Single edits to a minibinder against molybdopterin synthase catalytic subunit

The target was the molybdopterin synthase catalytic subunit from Caldisericota.

Target sequence: MVKLTKDKINEFELTELLRNDEAGSIVVFLGEPRKGSLDGNVSSIEYTAYEEMAVQELKKIEEEAKKREGILNVIIVHRLGDIPLKETSLFVGVSSRHREEGFETAKWIIEEVKKVVPIWKEIKYEGNRNS

Starting binder sequence: GLSVWEKKEIPKRLIKQGRFDDLAARLPRYSDDMVYIVSAGLLIAYEKEKSPAKKQAILEFMERVFRERPSPKLAHARESVARLR

Computed backbone of the complex, before any changes:
Amino acid sequence: MVKLTKDKINEFELTELLRNDEAGSIVVFLGEPRKGSLDGNVSSIEYTAYEEMAVQELKKIEEEAKKREGILNVIIVHRLGDIPLKETSLFVGVSSRHREEGFETAKWIIEEVKKVVPIWKEIKYEGNRNS
Amino acid sequence: GLSVWEKKEIPKRLIKQGRFDDLAARLPRYSDDMVYIVSAGLLIAYEKEKSPAKKQAILEFMERVFRERPSPKLAHARESVARLR
């Protein structure tokens, strides 16, 4: 399953969709906005996309991931819009027969999403912050 | 090295500033993956732009980019631009 959404991600619900009778492993990655060491009053990160192109790239990544030996279910969900700190911007979930291919595939998915999926980010600061 | 997000910062700023000649000068050094991402940024800028003259300038720049880069990787982006005419 791949999805772009403006709605808050329900990580519990998505994790339940990964369960499989043949799965000995579920690996879940949550990407979320954070402060950097030099960032002052970061309030959120805005994610924008040209959705048709972004969804097509996410589908290609999902299809390639599902061809890997031992991979059962794959979920990739990216939230768009203004996302506050401590909320999920990217959910990547992999269920697999064994843990090794699950970790390897999840890592590969995360790197491909960052590399090829046309999603842009803009760091937002509190309205009165000056450097 | 710098993350993919950090590498996007320069083309993002040039698009926002309408500095398309500067962006064009950088395109030959970009991979097809990076040009694909830049084209999505241009499409976003096109959709957000309210000035008809500025929208036309963005469209003409995107047409130039795809005329100069016939890569199969960019086919979907070219189709998206073609639908704007």

All structures and outcomes were computed rather than measured, with each effect derived by comparing predicted interfaces.

In trial 1, S80F seemed to leave predicted affinity about where it was in the parent, the best design so far and at this point the starting sequence. Binder Ser80, in helix 5, had only grazed target Tyr50, Glu52 and Met53, whereas phenylalanine lay against them. However, binder His76 lost its packing with target Glu52 and its hydrogen bond to Gln56, and binder Ala77 left target Met53. These losses may have cancelled the gain, and the edit was not kept.

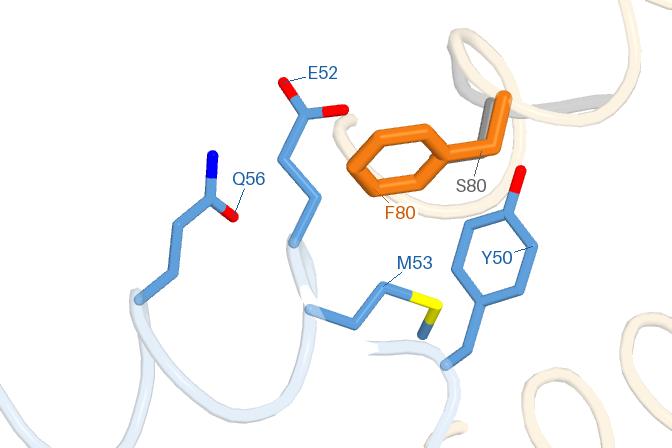
S80F beside target Tyr50, Glu52, Met53 and Gln56, with the old side chain gray, the new one orange and target residues blue. Throughout, dashed lines are the polar contacts of just the one model drawn; some don't hold up in repeat predictions, and the text doesn't count them.

Trial 2, E47Y, gave a binder predicted to be far looser than the parent. Binder Glu47, in helix 3, had rested against target Tyr50. The tyrosine variant could not be placed on the target with confidence, so there were no new contacts to explain the loss. Glu47 was retained.

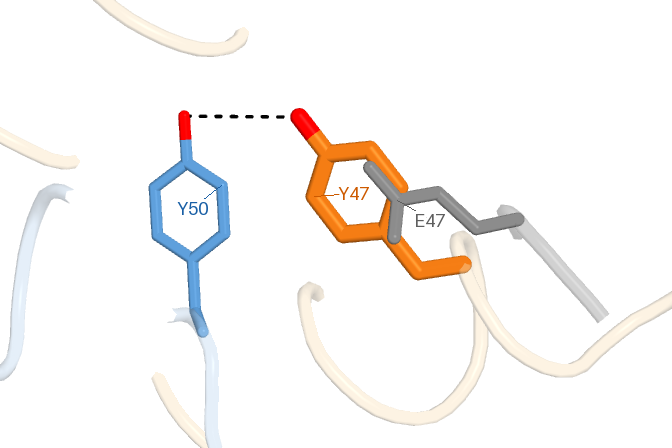
E47Y shown with target Tyr50.

Under K48R, in trial 3, modelled affinity hardly moved. Binder Lys48, in helix 3, had brushed target Thr48, while arginine formed a salt bridge with target Glu46. In helix 1, binder Lys8 gained a hydrogen bond to the target backbone, but Val4 and Trp5 gave up some packing. The changes may have offset one another, and the parent stood.

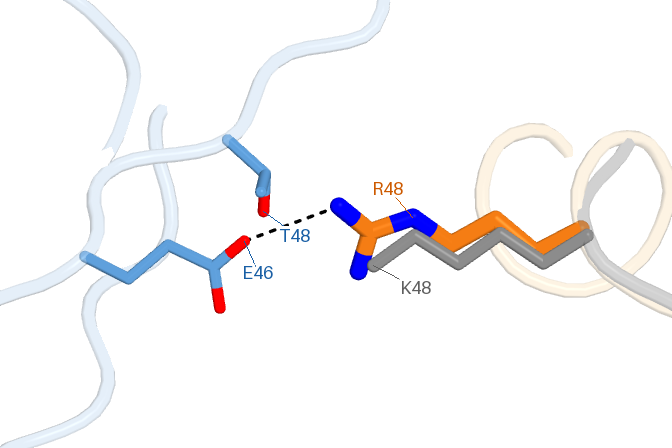
K48R shown with target Glu46 and Thr48.

In trial 4, S80I appeared to leave predicted affinity far higher. Isoleucine settled against target Tyr50, Glu52 and Met53, which serine had scarcely reached, although binder Val4 and Ala77 lost contacts. Unlike phenylalanine, it preserved the interactions of binder His76. A compact hydrophobic side chain probably covered the tyrosine ring and methionine without crowding its neighbors. The S80I variant became the parent.

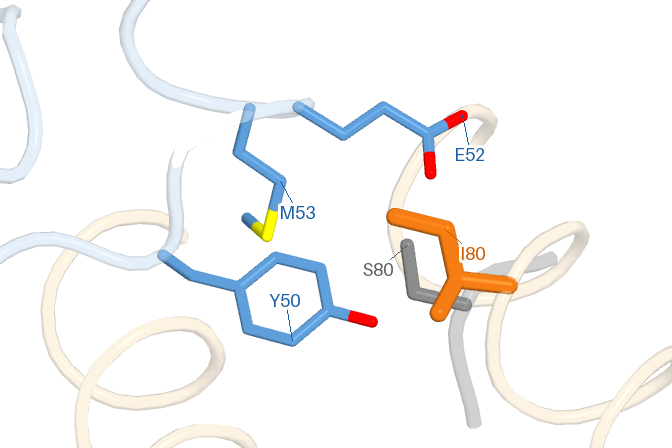
S80I shown with target Tyr50, Glu52 and Met53.

Trial 5, R83L, produced a binder expected to be looser than the parent. Binder Arg83, in helix 5, had formed a salt bridge with target Glu52, whereas the shorter, uncharged leucine found no lasting contact. A new salt bridge between binder Lys12 and target Glu122 apparently did not compensate, and the edit was dropped.

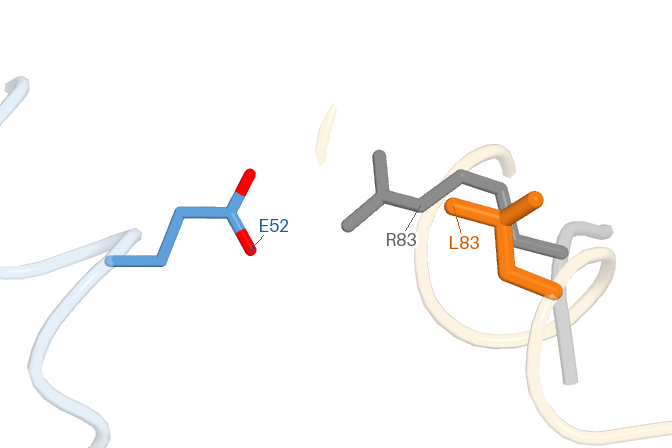
R83L shown with target Glu52.

Under H76F, in trial 6, computed affinity stayed about level. Binder His76, in helix 5, had lain against target Glu52, Met53 and Gln56, with hydrogen bonds to Glu52 and Gln56. Phenylalanine kept the packing without the bonds, suggesting either that they added little or that a more hydrophobic ring made up for them. The parent was unchanged.

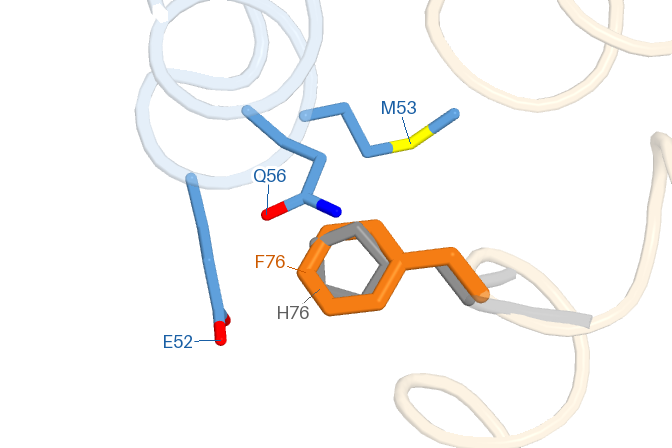
H76F shown with target Glu52, Met53 and Gln56.

In trial 7, K73N seemed to lower predicted affinity. From a binder loop, Lys73 had reached target Glu57 to form a salt bridge. Asparagine, which is neutral and shorter, made no persistent contact with the target. Loss of the charge pair was the likely cause, and lysine was kept.

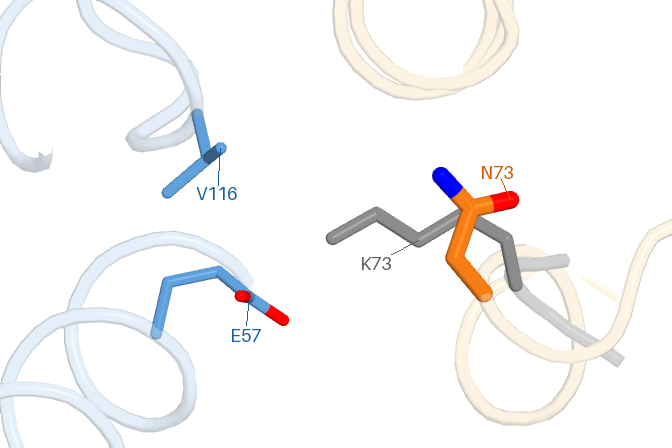
K73N shown with target Glu57 and Val116.

Trial 8, A40T, was predicted to bind more loosely than the parent and was set aside. Binder Ala40, in helix 3, sat against target Met53 and Pro118, as did threonine. Binder Ile44 gained contact with target Trp120, but binder Tyr36 lost Pro118, and binder Lys8 lost its hold on target Ile119 and Trp120. The branched side chain may have been too bulky for this close approach, disturbing the surrounding fit.

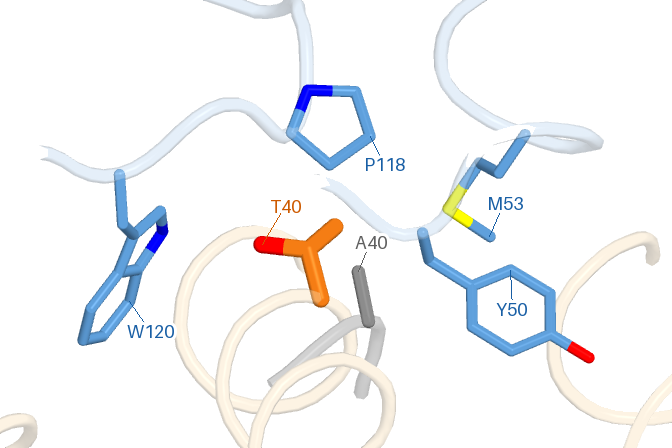
A40T shown with target Tyr50, Met53, Pro118 and Trp120.

Under E47R, in trial 9, predicted affinity showed no clear shift. Arginine leaned on target Tyr50 as the binder's glutamate had. Tolerance of a charge reversal suggested that the sign mattered little here, perhaps because both residues offer a flexible stem to the ring and a charged tip to water. The edit was not carried forward.

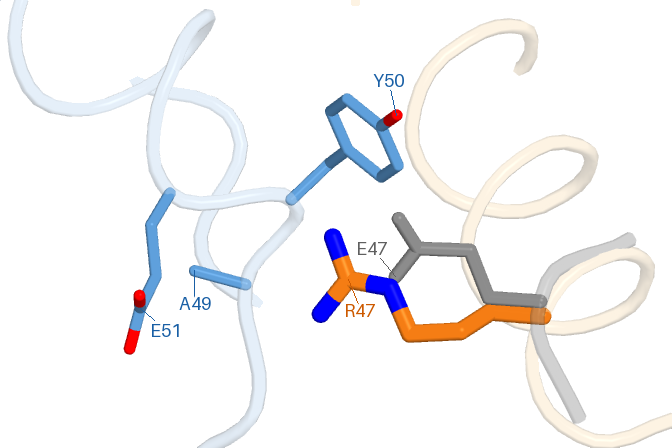
E47R shown with target Ala49, Tyr50 and Glu51.

In trial 10, K8F appeared to leave modelled affinity where it was. Binder Lys8, in helix 1, had lain along target Trp120 and donated a hydrogen bond to the backbone of Ile119. Phenylalanine held no consistent contact, and binder Tyr36 also lost target Pro118. The contacts did not explain why these losses cost so little. The parent was retained.

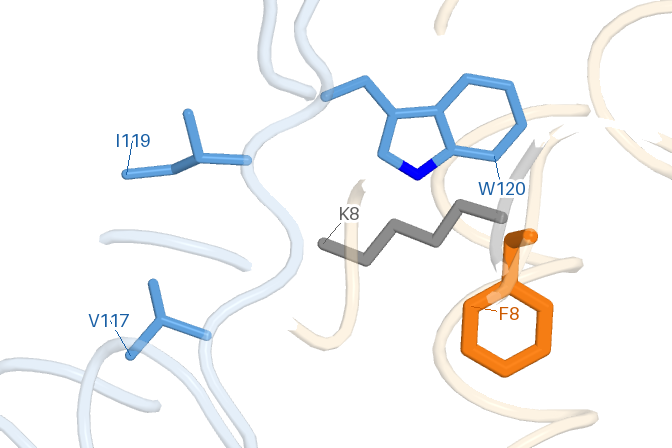
K8F shown with target Val117, Ile119 and Trp120.

Trial 11, E47L, yielded a binder computed to be looser than the parent, and it was not kept. Leucine still met target Tyr50. Binder Ile44 and Lys48 gained contacts, while binder Trp5 and Lys8 lost some with the target segment from Ile119 to Lys121. Taken with the tyrosine and arginine variants, this suggested that position 47 suited a flexible, charged residue better than a hydrophobic or aromatic one.

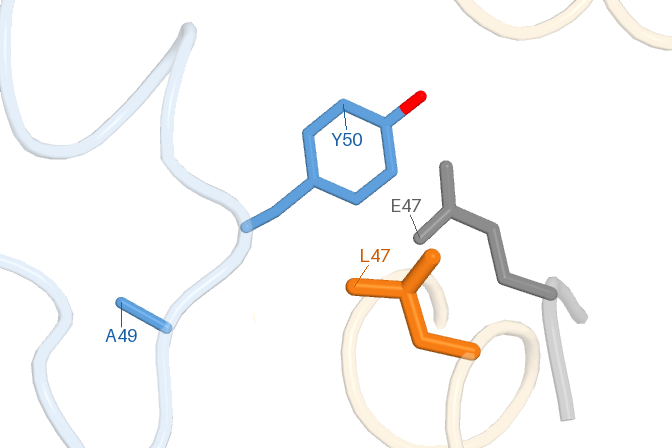
E47L shown with target Ala49 and Tyr50.

Under S39W, in trial 12, predicted affinity fell sharply. Binder Ser39, in helix 3, had only skimmed target Met53. Tryptophan pressed against that residue, and binder Lys12 gained a salt bridge with target Glu122, so the contacts alone did not account for the fall. The large indole may have been hard to accommodate in place of serine. The edit was discarded.

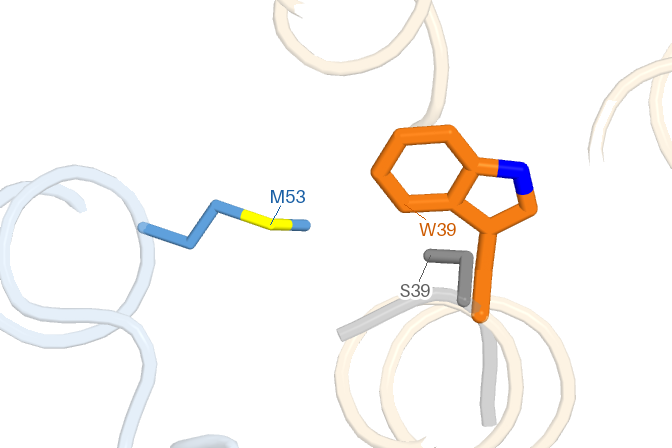
S39W shown with target Met53.

In trial 13, R83Y seemed to leave computed affinity lower. The salt bridge from binder Arg83 to target Glu52 disappeared, and tyrosine established no stable contact in its place. Since leucine had fared similarly, the position probably depended on a positive charge within reach of the glutamate. Arginine stayed.

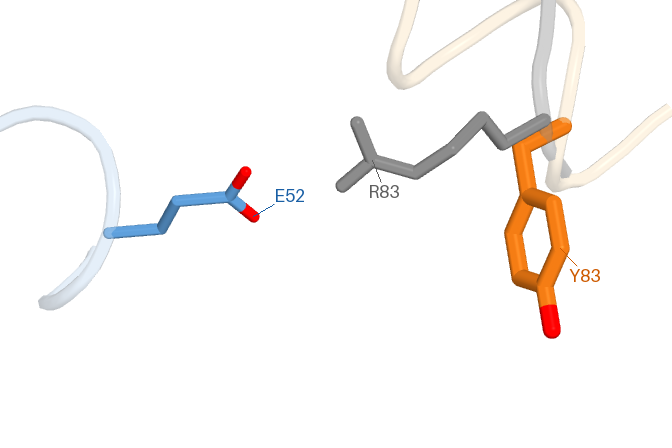
R83Y shown with target Glu52.

Trial 14, K8L, was predicted to bind on a par with the parent. Leucine kept the contact with target Trp120 but could not hydrogen-bond to the Ile119 backbone. Binder Ile37 gained a backbone hydrogen bond to Trp120, and binder Ile44 came against the same residue. As with phenylalanine, the result implied that binder position 8 was tolerant. The edit was not adopted.

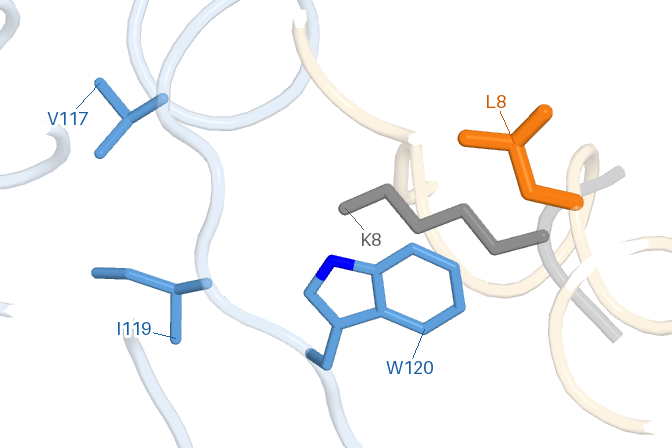
K8L shown with target Val117, Ile119 and Trp120.

Under V38W, in trial 15, modelled affinity moved downward. Binder Val38, in helix 3, had been at the margin of target Trp120, and tryptophan made fuller contact. However, binder Trp5 lost target Lys121, binder Lys8 lost its backbone partner Ile119, and binder Tyr36 lost target Pro118. The added bulk may have displaced more useful interactions than it supplied, and valine was retained.

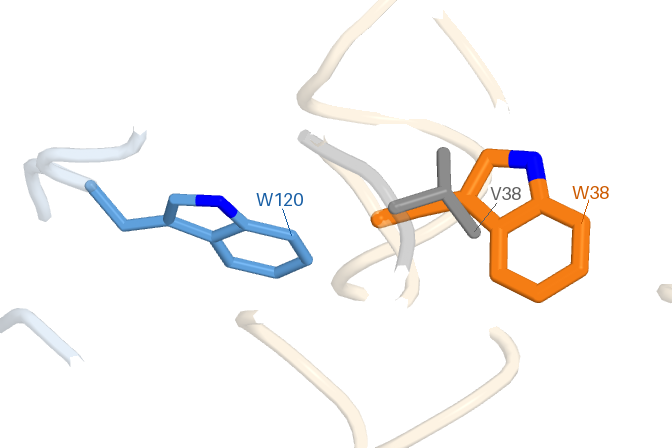
V38W shown with target Trp120.

In trial 16, H76L appeared to raise predicted affinity. Leucine kept the packing with target Glu52, Met53 and Gln56 and gave up histidine's hydrogen bonds. Binder Tyr36 gained hydrogen bonds to target Gln56 and the Met53 backbone, and binder Lys12 formed a salt bridge with target Glu122. Because phenylalanine had brought no gain, shape probably mattered along with hydrophobicity, with leucine perhaps leaving room for Tyr36 to settle. H76L joined S80I in the parent.

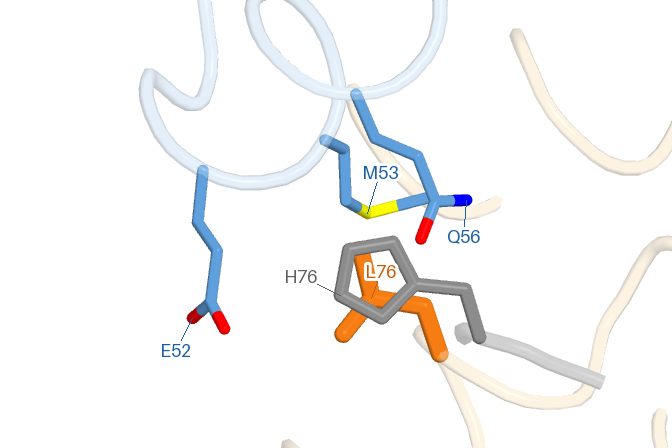
H76L shown with target Glu52, Met53 and Gln56.

Trial 17, V4F, gave a binder expected to hold about as tightly as the parent. Binder Val4, near the beginning of helix 1, lay against target Lys114 and Lys115, and phenylalanine did the same. These flexible, charged side chains presumably offered the larger ring little extra surface to bury. The edit was not kept.

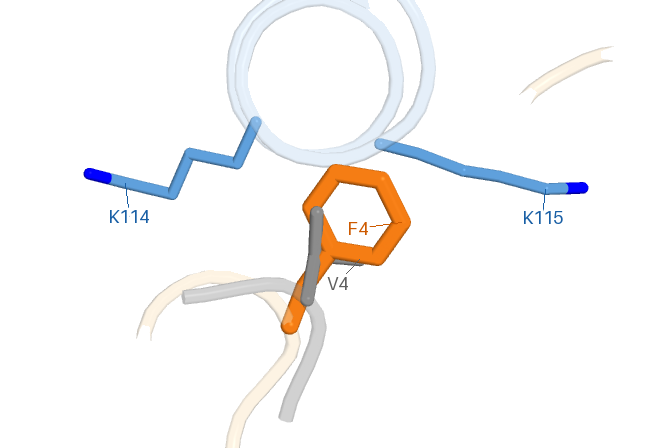
V4F shown with target Lys114 and Lys115.

Under Y36W, in trial 18, computed affinity declined. Binder Tyr36, in helix 3, had fitted against target Met53, Glu57 and Pro118 while hydrogen-bonding to Gln56 and the Met53 backbone. Tryptophan stayed on Met53 and Glu57 and bonded to the backbone of target Val116, but lost Pro118 and tyrosine's hydrogen bonds. The salt bridge from binder Lys12 to target Glu122 also went. The smaller ring and its hydroxyl seemed the better match, and tyrosine remained.

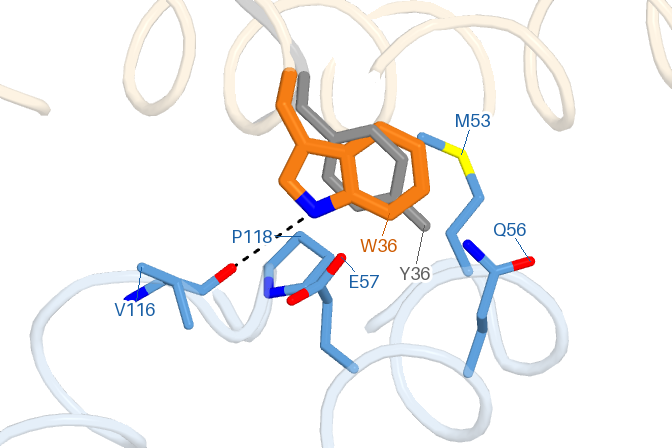
Y36W shown with target Met53, Gln56, Glu57, Val116 and Pro118.

In trial 19, A40S seemed to leave predicted affinity higher. Serine preserved alanine's contacts with target Met53 and Pro118 and added a hydrogen bond to target Trp120. Binder Trp5 also gained target Tyr47, while binder Ala77 lost Met53. Threonine had carried a hydroxyl too without forming this bond, so the site probably had room for the polar group but not for an additional methyl. The edit was carried forward.

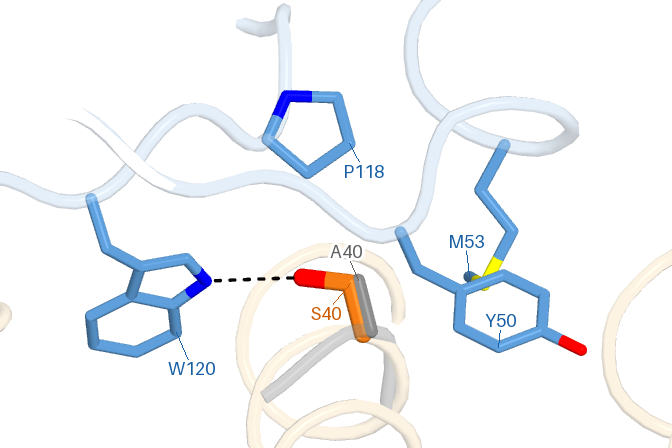
A40S shown with target Tyr50, Met53, Pro118 and Trp120.

The best design in the series combined A40S, H76L and S80I. It ranked far above the starting design in predicted binding, and its interface was modelled with confidence.

Final binder sequence: GLSVWEKKEIPKRLIKQGRFDDLAARLPRYSDDMVYIVSSGLLIAYEKEKSPAKKQAILEFMERVFRERPSPKLALAREIVARLR

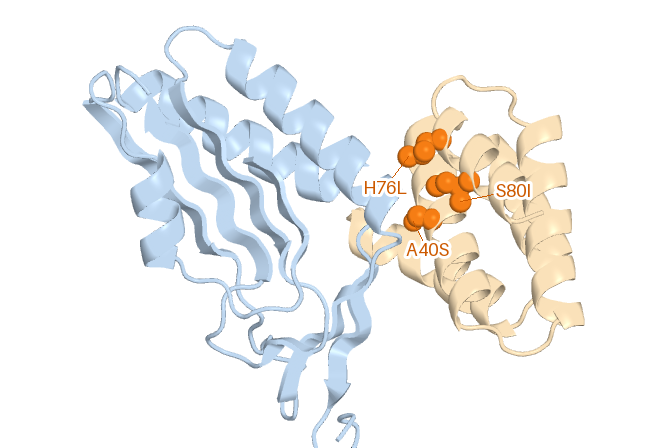
The final complex, with the target pale blue, the binder pale orange and the side chains that differ from the start as orange spheres.

Overall, the predictions favored a binder that covered target Tyr50, Met53, Pro118 and Trp120 with closely fitting side chains. In binder helix 5, they preferred medium-sized aliphatic residues around target Met53, with Ile80 giving the largest gain and Leu76 a further one; phenylalanine helped at neither position. In helix 3, they favored a small hydroxyl-bearing residue, Ser40, bonded to target Trp120, and Tyr36 for its combination of packing and hydrogen bonds. They also favored long, positive side chains at binder positions 73 and 83, opposite target Glu57 and Glu52, and a flexible, charged residue of either sign at position 47.

Binder Trp5, Ile37, Leu43 and Ile44 supplied further hydrophobic contact, and Lys12 and Lys16 paired with target Glu122, although none of these was varied. Binder positions 4, 8 and 48 tolerated the edits tried without benefit. The predictions argued against removing the salt bridges at binder positions 73 and 83, and against threonine at 40, leucine or tyrosine at 47, and tryptophan at 36, 38 or 39. On this target, a larger side chain or an added contact did not by itself improve predicted binding.